# Redesigning a minibinder against an archaeal glutaredoxin domain-containing protein

The target is a glutaredoxin domain-containing protein from Archaea.

Target sequence: MSKIIIYTTDVCPKCKILKGFFRSNNVAYEEMDMTTPAALTELAVNNIFTNVAPVLQIDDKFLTYKDIFEGTAVKEEQIMTLIA

Starting binder: GKDEELIRLAEEMAERNAGSPELRKIAEELIRILREPDREEKRRLYYKFFERYGSAYAKDKDAAGAFIRIIYYHASQ

Modelled complex:
Amino acid sequence: MSKIIIYTTDVCPKCKILKGFFRSNNVAYEEMDMTTPAALTELAVNNIFTNVAPVLQIDDKFLTYKDIFEGTAVKEEQIMTLIA
Amino acid sequence: GKDEELIRLAEEMAERNAGSPELRKIAEELIRILREPDREEKRRLYYKFFERYGSAYAKDKDAAGAFIRIIYYHASQ
């Protein structure tokens, strides 16, 4: 099973959309508060230099909001391919 | 790659901000972290860095947070 973590902030409409997409597809995920030193450290050591949520981690791969969304629509096929 | 680009940007920002010891120190701390070859030591250094500056960076607070965000923004282009 893939390790899936969504890095989020307090007010994040796109985070809600992404979580909804995963729930609808029965994909389990963990959530980390992107404002904490632990989360920022994980992003930085993986060369992810953004403070804009969400960031999606699938195993060793990291996707920024530009990778996840076209406008407000989740790039569903690309993401499900990475999980499969 | 990305680390080398960030080092170059941090060096440039340190020079541009020579009149601000705090901003220069932030840039120098980042450069030290980026030059660390051991991934676990780099993780430890980043954790300490974000303990100090992470709230400002993550919440777009004060000059330190803005400075870090400018460096990272240019690296992400």

All structures and binding effects here are computed estimates that only experiments could confirm.

## Round 1: Ala58 to Met, Tyr72 to Phe

The binder's Ala58, on helix 3, touches target Thr35, and its Tyr72, on helix 4, rests against target Phe49. Do these substitutions make it bind better or worse?

Better; predicted binding improves. Met58 adds contacts with target Leu40 and Asn51, while Phe72 keeps target Phe49. Methionine's reach may help, though neither substitution is tested alone. This variant becomes the parent, the best design so far, on which further substitutions are made.

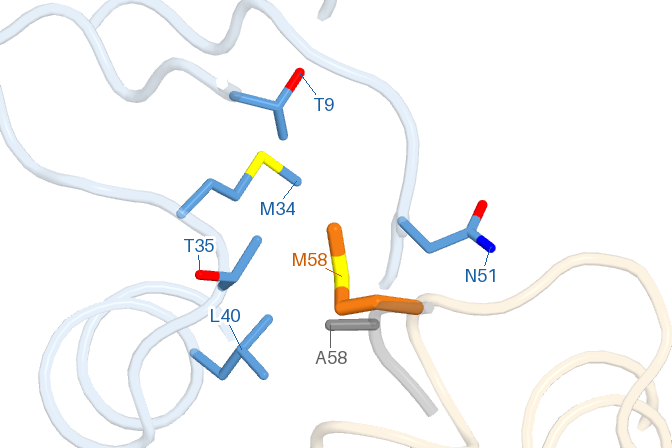
Ala58 to Met, with the old side chain gray, the new one orange and target residues, including Thr35, Leu40 and Asn51, blue. These views use one predicted model apiece and draw its polar contacts as dashes; the discussion ignores those that don't recur across predictions.

## Round 2: Lys2 to Met, Glu29 to Ser, Arg69 to Gln

Of these binder residues, only Arg69 has a steady partner, target Asn51. Does the set improve or worsen binding?

Neither; the prediction is neutral, and the parent stays. Gln69 still meets target Asn51, and Met2, on helix 1, reaches target Asn47 and Phe49 without evident benefit.

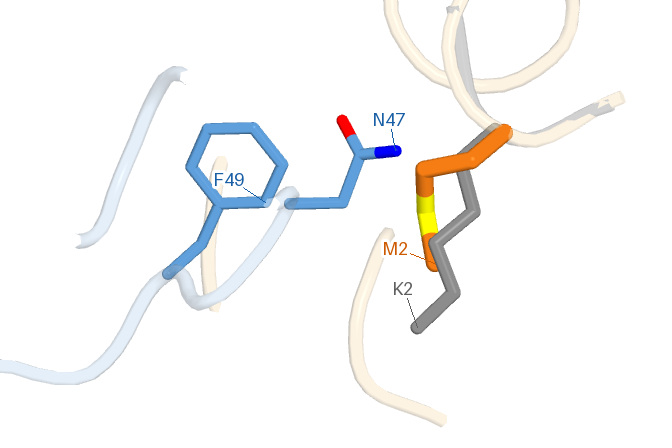
Lys2 to Met, beside target Asn47 and Phe49.

## Round 3: Phe50 to Val, Tyr57 to Ser, Met58 to Tyr, Arg69 to Thr

On binder helix 3, Phe50 covers target Pro37, Leu40, Thr41 and Ala44, and Tyr57 meets target Leu40, Thr50 and Asn51. Binder Met58 and Arg69 also touch that asparagine. Will this variant bind more or less avidly?

Far less avidly, by prediction, so it is dropped. No reliable bound arrangement emerges; losing two well-packed rings is a plausible cause.

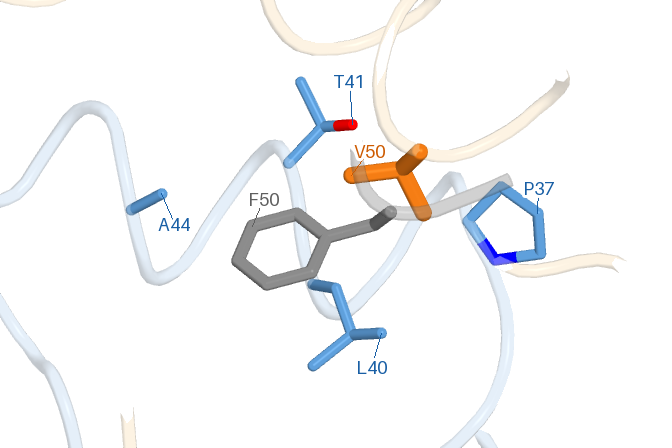
Phe50 to Val, with target Pro37, Leu40, Thr41 and Ala44.

## Round 4: Arg39 to Leu, Arg43 to Gln, Tyr57 to Phe, Phe72 to Gly

In the binder, Arg39 hydrogen-bonds to target Val45 and Asn46, Arg43 forms a salt bridge with target Glu42, Tyr57 bonds to the target's Thr50 backbone, and Phe72 meets target Phe49. Is binding stronger or weaker with all four replaced?

Much weaker in the model, and the parent is kept. The binder cannot be placed with confidence, perhaps because polar links and an aromatic contact are removed together.

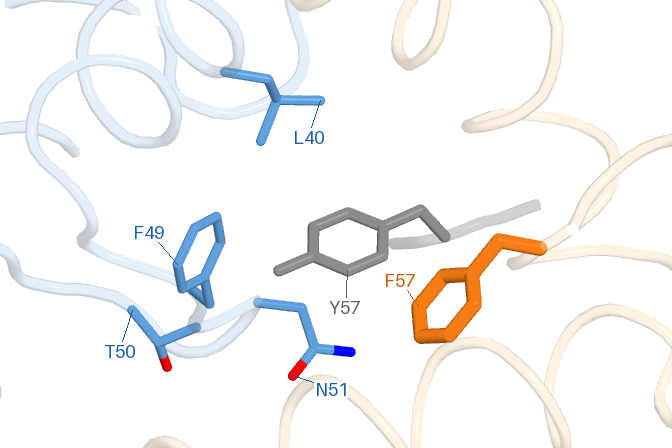
Tyr57 to Phe, laid onto the parent's pose, with target Leu40, Phe49, Thr50 and Asn51.

## Round 5: Ala75 to Leu, Ser76 to Asn

On binder helix 4, Ala75 touches target Phe49 and Ser76 only grazes it. Would larger side chains bind better or worse?

Predicted binding is about the same, so neither is adopted. Leu75 keeps the contact and Asn76 hydrogen-bonds to the target's Phe49 backbone, showing that a new bond need not bring a gain.

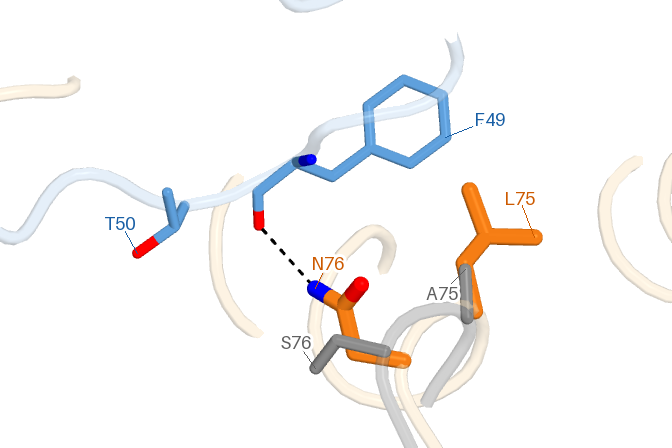
Ser76 to Asn and Ala75 to Leu, near target Phe49 and Thr50.

## Round 6: Arg32 to Lys, Arg39 to Lys, Met58 to Gly, Phe72 to Ile

Binder Arg32 has no steady target contact. Arg39 bonds to target Val45 and Asn46, Met58 spans target Thr35, Leu40 and Asn51, and Phe72 meets target Phe49. Do the substitutions help or hurt?

They hurt predicted binding and are discarded. Lys39 touches target Val45 without the hydrogen bonds, Gly58 loses contact, and the binder's neighboring Tyr57 loosens, though Ile72 still reaches target Phe49. Lost packing and lost bonds may both contribute.

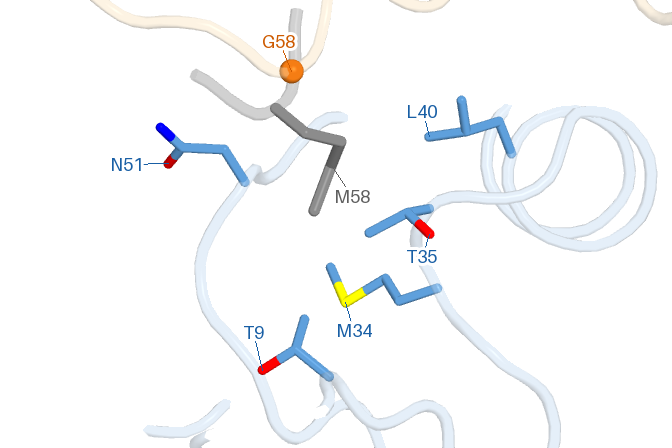
Met58 to Gly, with target Met34, Thr35, Leu40 and Asn51.

## Round 7: Ser20 to Thr, Arg69 to Gln

Binder Ser20 sits in a loop off the interface, while Arg69 leans on target Asn51. Does the variant bind more or less avidly?

About equally, as computed, so the parent stands. Gln69 hydrogen-bonds to target Asn51, and binder Ser76 to the target's Phe49 backbone. Such bonds may merely replace bonds to water.

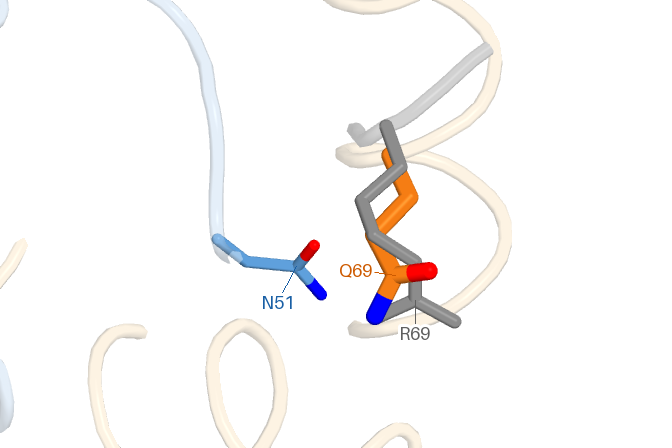
Arg69 to Gln, beside target Asn51.

## Round 8: Arg43 to Val, Tyr46 to Met, Phe50 to Ala

These binder residues face a target helix: Arg43 pairs with its Glu42, Tyr46 covers its Thr41, Ala44 and Val45, and Phe50 spans its Pro37 to Ala44. Stronger or weaker?

Far weaker, the prediction says, and the variant is set aside. The salt bridge disappears, Met46 misses target Val45, and Ala50 retains only target Pro37. The replacements probably leave too much of the helix uncovered.

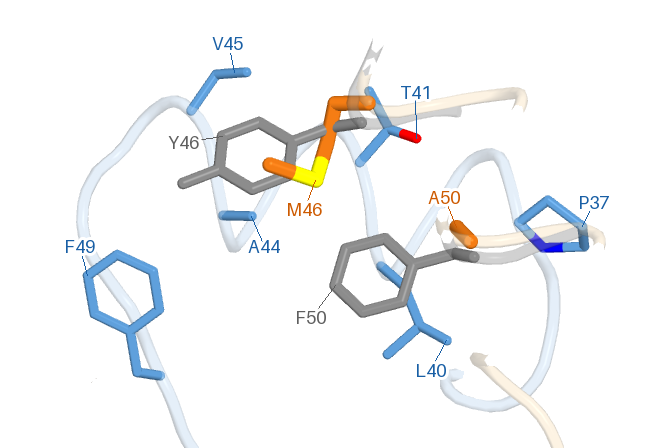
Phe50 to Ala and Tyr46 to Met, with target Pro37, Leu40, Thr41, Ala44 and Val45.

## Round 9: Lys2 to Met, Arg69 to Gln, Ser76 to Asn

Binder Lys2 has no steady target partner, Arg69 touches target Asn51, and Ser76 brushes target Phe49. Is this combination better or worse than the parent?

Better; modelled binding improves, making this the new parent. Met2 lies against target Asn47 and Phe49, Gln69 keeps target Asn51, and binder Asn76 and Tyr57 gain bonds to the target backbone at Phe49 and Asn51, respectively. Each substitution has appeared in a neutral round, so small benefits may be adding up.

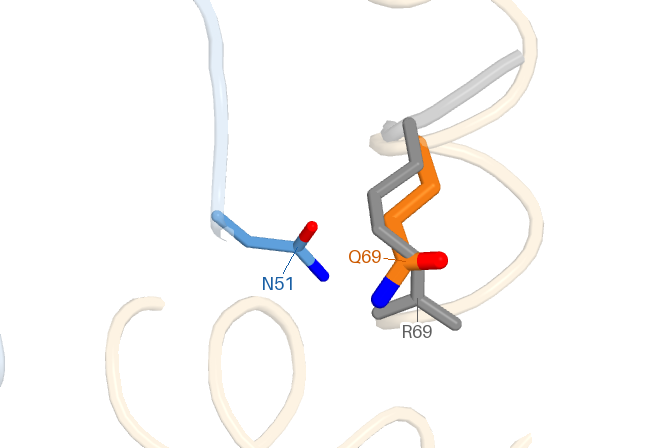
Arg69 to Gln, with target Asn51.

## Round 10: Arg39 to Tyr, Arg43 to Glu, Phe50 to Tyr, Gln69 to Arg

Binder Arg39 bonds to target Val45, Arg43 pairs with target Glu42, Phe50 covers the target helix around Leu40, and Gln69 meets target Asn51. Does replacing them improve or worsen binding?

It greatly worsens predicted binding, and the parent remains. There is no trustworthy complex to inspect, but Glu43 could repel target Glu42, and Tyr50 might bury an unpaired hydroxyl.

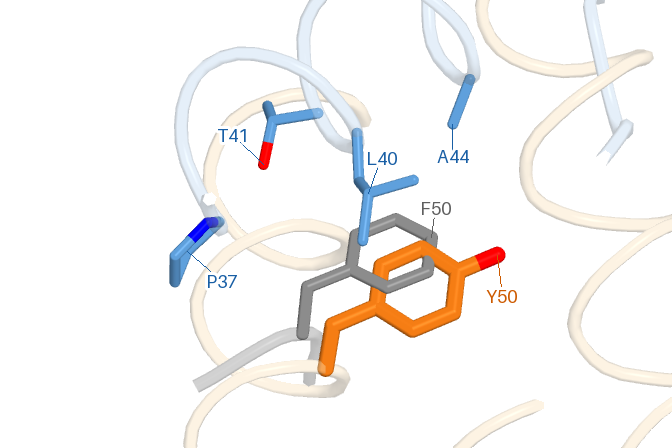
Phe50 to Tyr, laid onto the parent's pose, with target Pro37, Leu40, Thr41 and Ala44.

## Round 11: Tyr46 to Asn, Phe72 to Ala

Binder Tyr46 lies across target Thr41, Ala44 and Val45, and Phe72 against target Phe49. Without these rings, is binding more or less avid?

It is expected to be far less avid, so both rings stay. Binder Asn46 reaches only target Thr41, although Ala72 still touches target Phe49. Binder Arg39 and Tyr57 each lose a bond to the target backbone, suggesting that bulky packing steadies polar contacts.

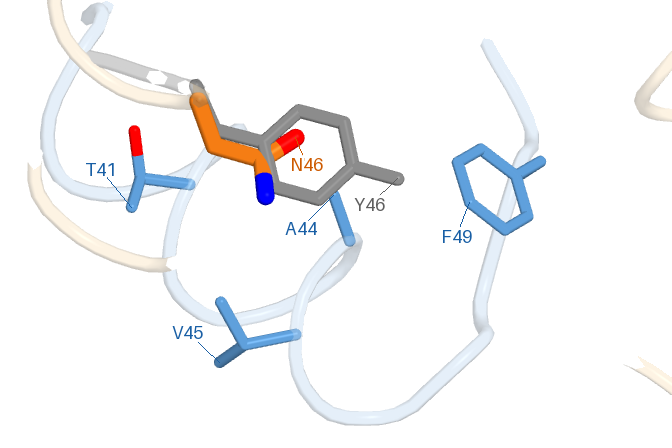
Tyr46 to Asn, with target Thr41, Ala44, Val45 and Phe49.

## Round 12: Glu51 to Trp, Gly54 to Trp, Phe72 to Lys

Binder Glu51 touches target Pro37, Gly54 skims target Leu40, and Phe72 meets target Phe49. Do two tryptophans and a lysine make binding stronger or weaker?

Much weaker, as modelled, and none is kept. Both tryptophans reach target Pro37, and Trp54 bonds to the target's Thr35 backbone, but Lys72 leaves target Phe49, and binder Tyr57 and Met58 shed contacts. The lost ring, crowding by the new ones, or both could be responsible.

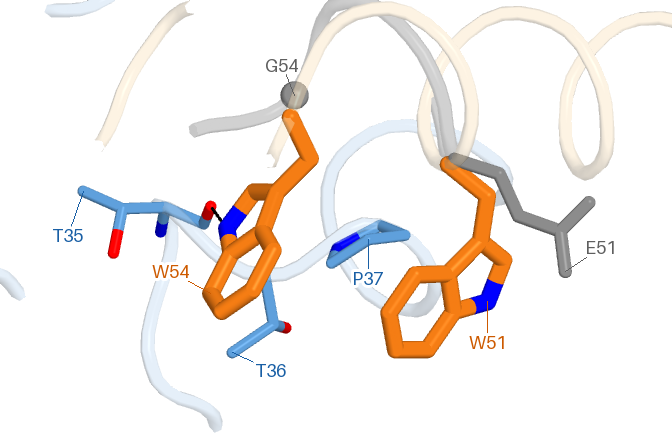
Gly54 to Trp and Glu51 to Trp, with the old binder laid onto the new pose near target Thr35, Thr36 and Pro37.

## Round 13: Glu5 to Lys, Asp38 to Ser, Ile68 to Leu, His74 to Lys

These binder residues, in helix 1, a loop and helix 4, make no steady contact with the target. Will the variant bind better or worse?

Better; computed binding improves, and this becomes the parent. The contacts do not explain it: the new residues also stay off the target, and binder Ala75 even loses target Phe49. A more positive charge or altered internal packing might matter.

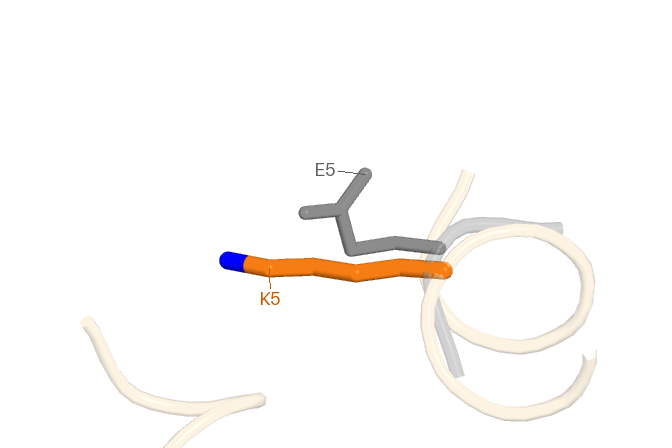
Glu5 to Lys, with no target residue close enough to draw.

## Round 14: Met2 to Gln, Gly54 to Arg, Tyr57 to Ser, Phe72 to Trp

Binder Met2 and Phe72 share target Phe49, Gly54 grazes target Leu40, and Tyr57 rests on that leucine while bonding to target Thr50 and Asn51. Does this set help or hurt?

It hurts predicted binding badly, so the parent holds. The binder shifts: Ser57 loses contact, Gln2 keeps only target Asn47, and Met58 leaves target Met34, Thr35 and Leu40. Arg54 and Trp72 do touch the target, but probably cannot replace the anchoring by Tyr57.

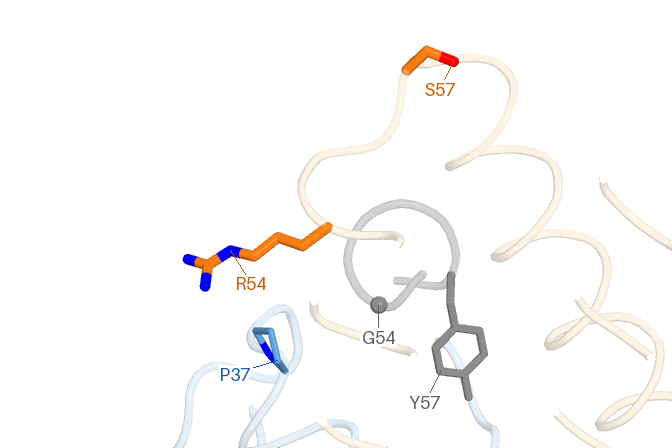
Tyr57 to Ser and Gly54 to Arg, with the old binder laid onto the new pose and target Pro37 drawn.

## Round 15: Arg39 to Glu, Tyr47 to Phe, Asn76 to Thr

Binder Arg39 and Asn76 bond to the target backbone at Val45 and Phe49, while Tyr47 covers target Pro37 and Ala38. More avid binding, or less?

Far less, by prediction, and the variant is dropped. No dependable placement is found. The charge reversal is one suspect, since glutamate cannot donate arginine's hydrogen bond.

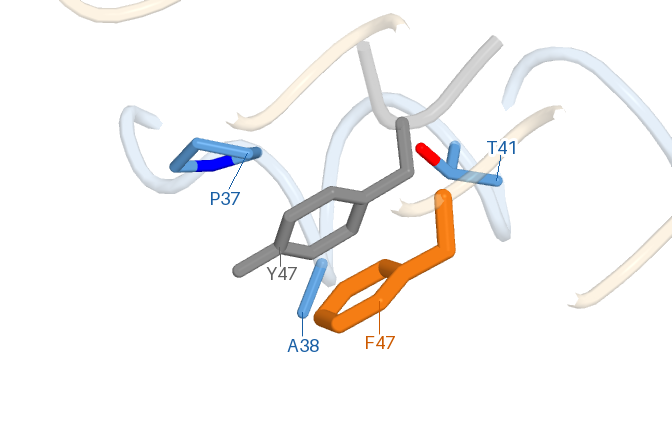
Tyr47 to Phe, with target Pro37, Ala38 and Thr41.

## Round 16: Tyr46 to Trp, Tyr57 to Phe, Gln69 to Glu

Binder Tyr46 touches target Thr41, Ala44, Val45 and Phe49, Tyr57 engages target Leu40, Thr50 and Asn51, and Gln69 just reaches that asparagine. Stronger or weaker?

Neither; predicted affinity is about equal, and the parent is unchanged. Both new rings preserve most of the packing, and Glu69 bonds to target Asn51, though some other hydrogen bonds vanish. The rings seem to matter more than their hydroxyls.

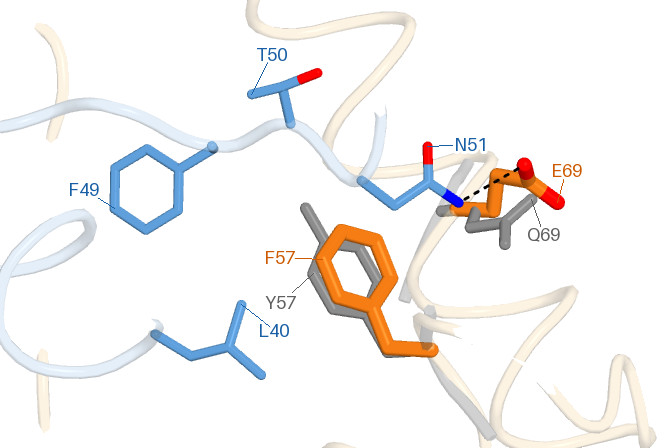
Tyr57 to Phe and Gln69 to Glu, with target Leu40, Phe49, Thr50 and Asn51.

## Round 17: Met2 to Lys, Met13 to Ile, Leu34 to Ala, Leu68 to Ile

Binder Met2 contacts target Asn47 and Phe49; the other three have no steady target partner. Is the variant better or worse?

Far worse; predicted binding falls sharply, and the parent stays. Lys2 disengages and binder Leu6 loses target Phe49, which Ile68 only brushes. Since earlier parents tolerate Lys2, disturbed packing inside the binder may share the blame.

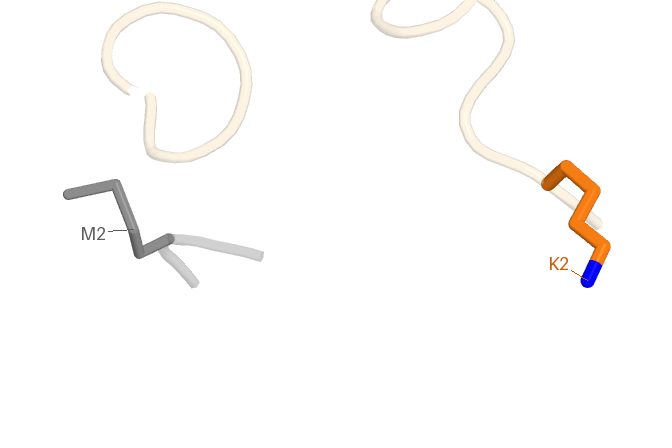
Met2 to Lys, with the old binder laid onto the new pose and no target residue near enough to draw.

## Round 18: Met2 to His, Tyr47 to Ser

Binder Met2 meets target Asn47 and Phe49, while Tyr47 covers target Pro37 and Ala38 and bonds through its backbone to target Thr41. Does this pair improve or worsen binding?

It worsens computed binding and is not adopted. His2 keeps only target Phe49, and Ser47 only its backbone bond, so lost packing is the likely cost.

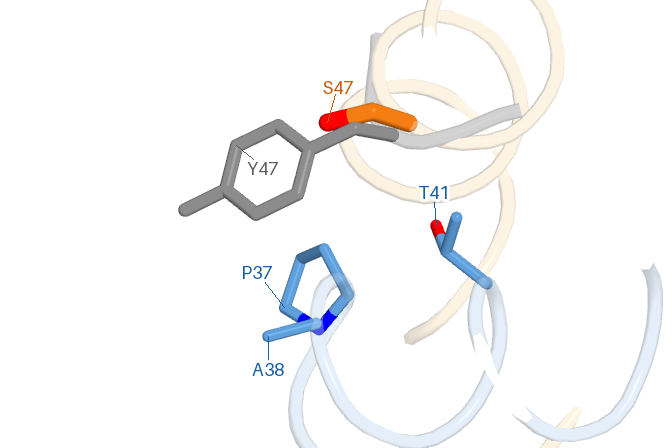
Tyr47 to Ser, with target Pro37, Ala38 and Thr41.

## The resulting design and what the target wants

The best design comes from round 13 and is predicted to bind far better than the starting binder. It carries Lys2 to Met, Glu5 to Lys, Asp38 to Ser, Ala58 to Met, Ile68 to Leu, Arg69 to Gln, Tyr72 to Phe, His74 to Lys and Ser76 to Asn.

Final binder: GMDEKLIRLAEEMAERNAGSPELRKIAEELIRILREPSREEKRRLYYKFFERYGSAYMKDKDAAGAFLQIIFYKANQ

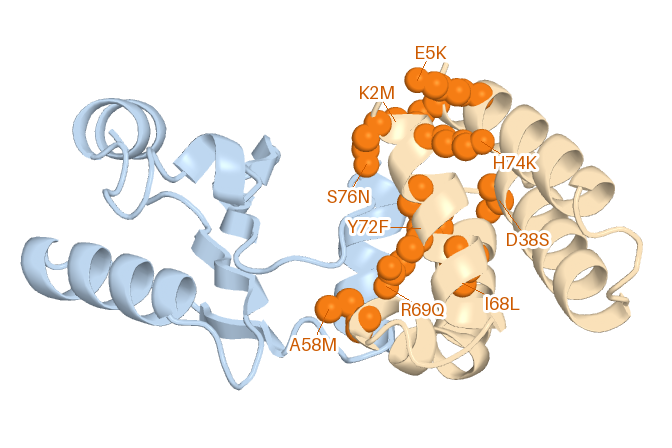
The final complex, with the target pale blue, the binder pale orange and side chains that differ from the start as orange spheres.

The predictions favor an aromatic face on binder helix 3. Tyr46, Tyr47 and Phe50 cover the target helix from Pro37 to Val45, while Tyr57 and the long, nonpolar Met58 reach target Leu40 and the nearby loops. Binder Arg39 donates a hydrogen bond to the target's Val45 backbone, and Arg43 complements target Glu42. Around target Phe49, the predictions favor hydrophobic Met2, Leu6 and Phe72 on the binder, with Asn76 bonding to the target backbone.

Because substitutions come in groups, individual roles remain inferences. Other rings appear tolerable at binder positions 46 and 57. The predictions disfavor sets that trade interface rings for small or charged side chains, replace the arginines at 39 and 43, or risk loosening the binder's own core.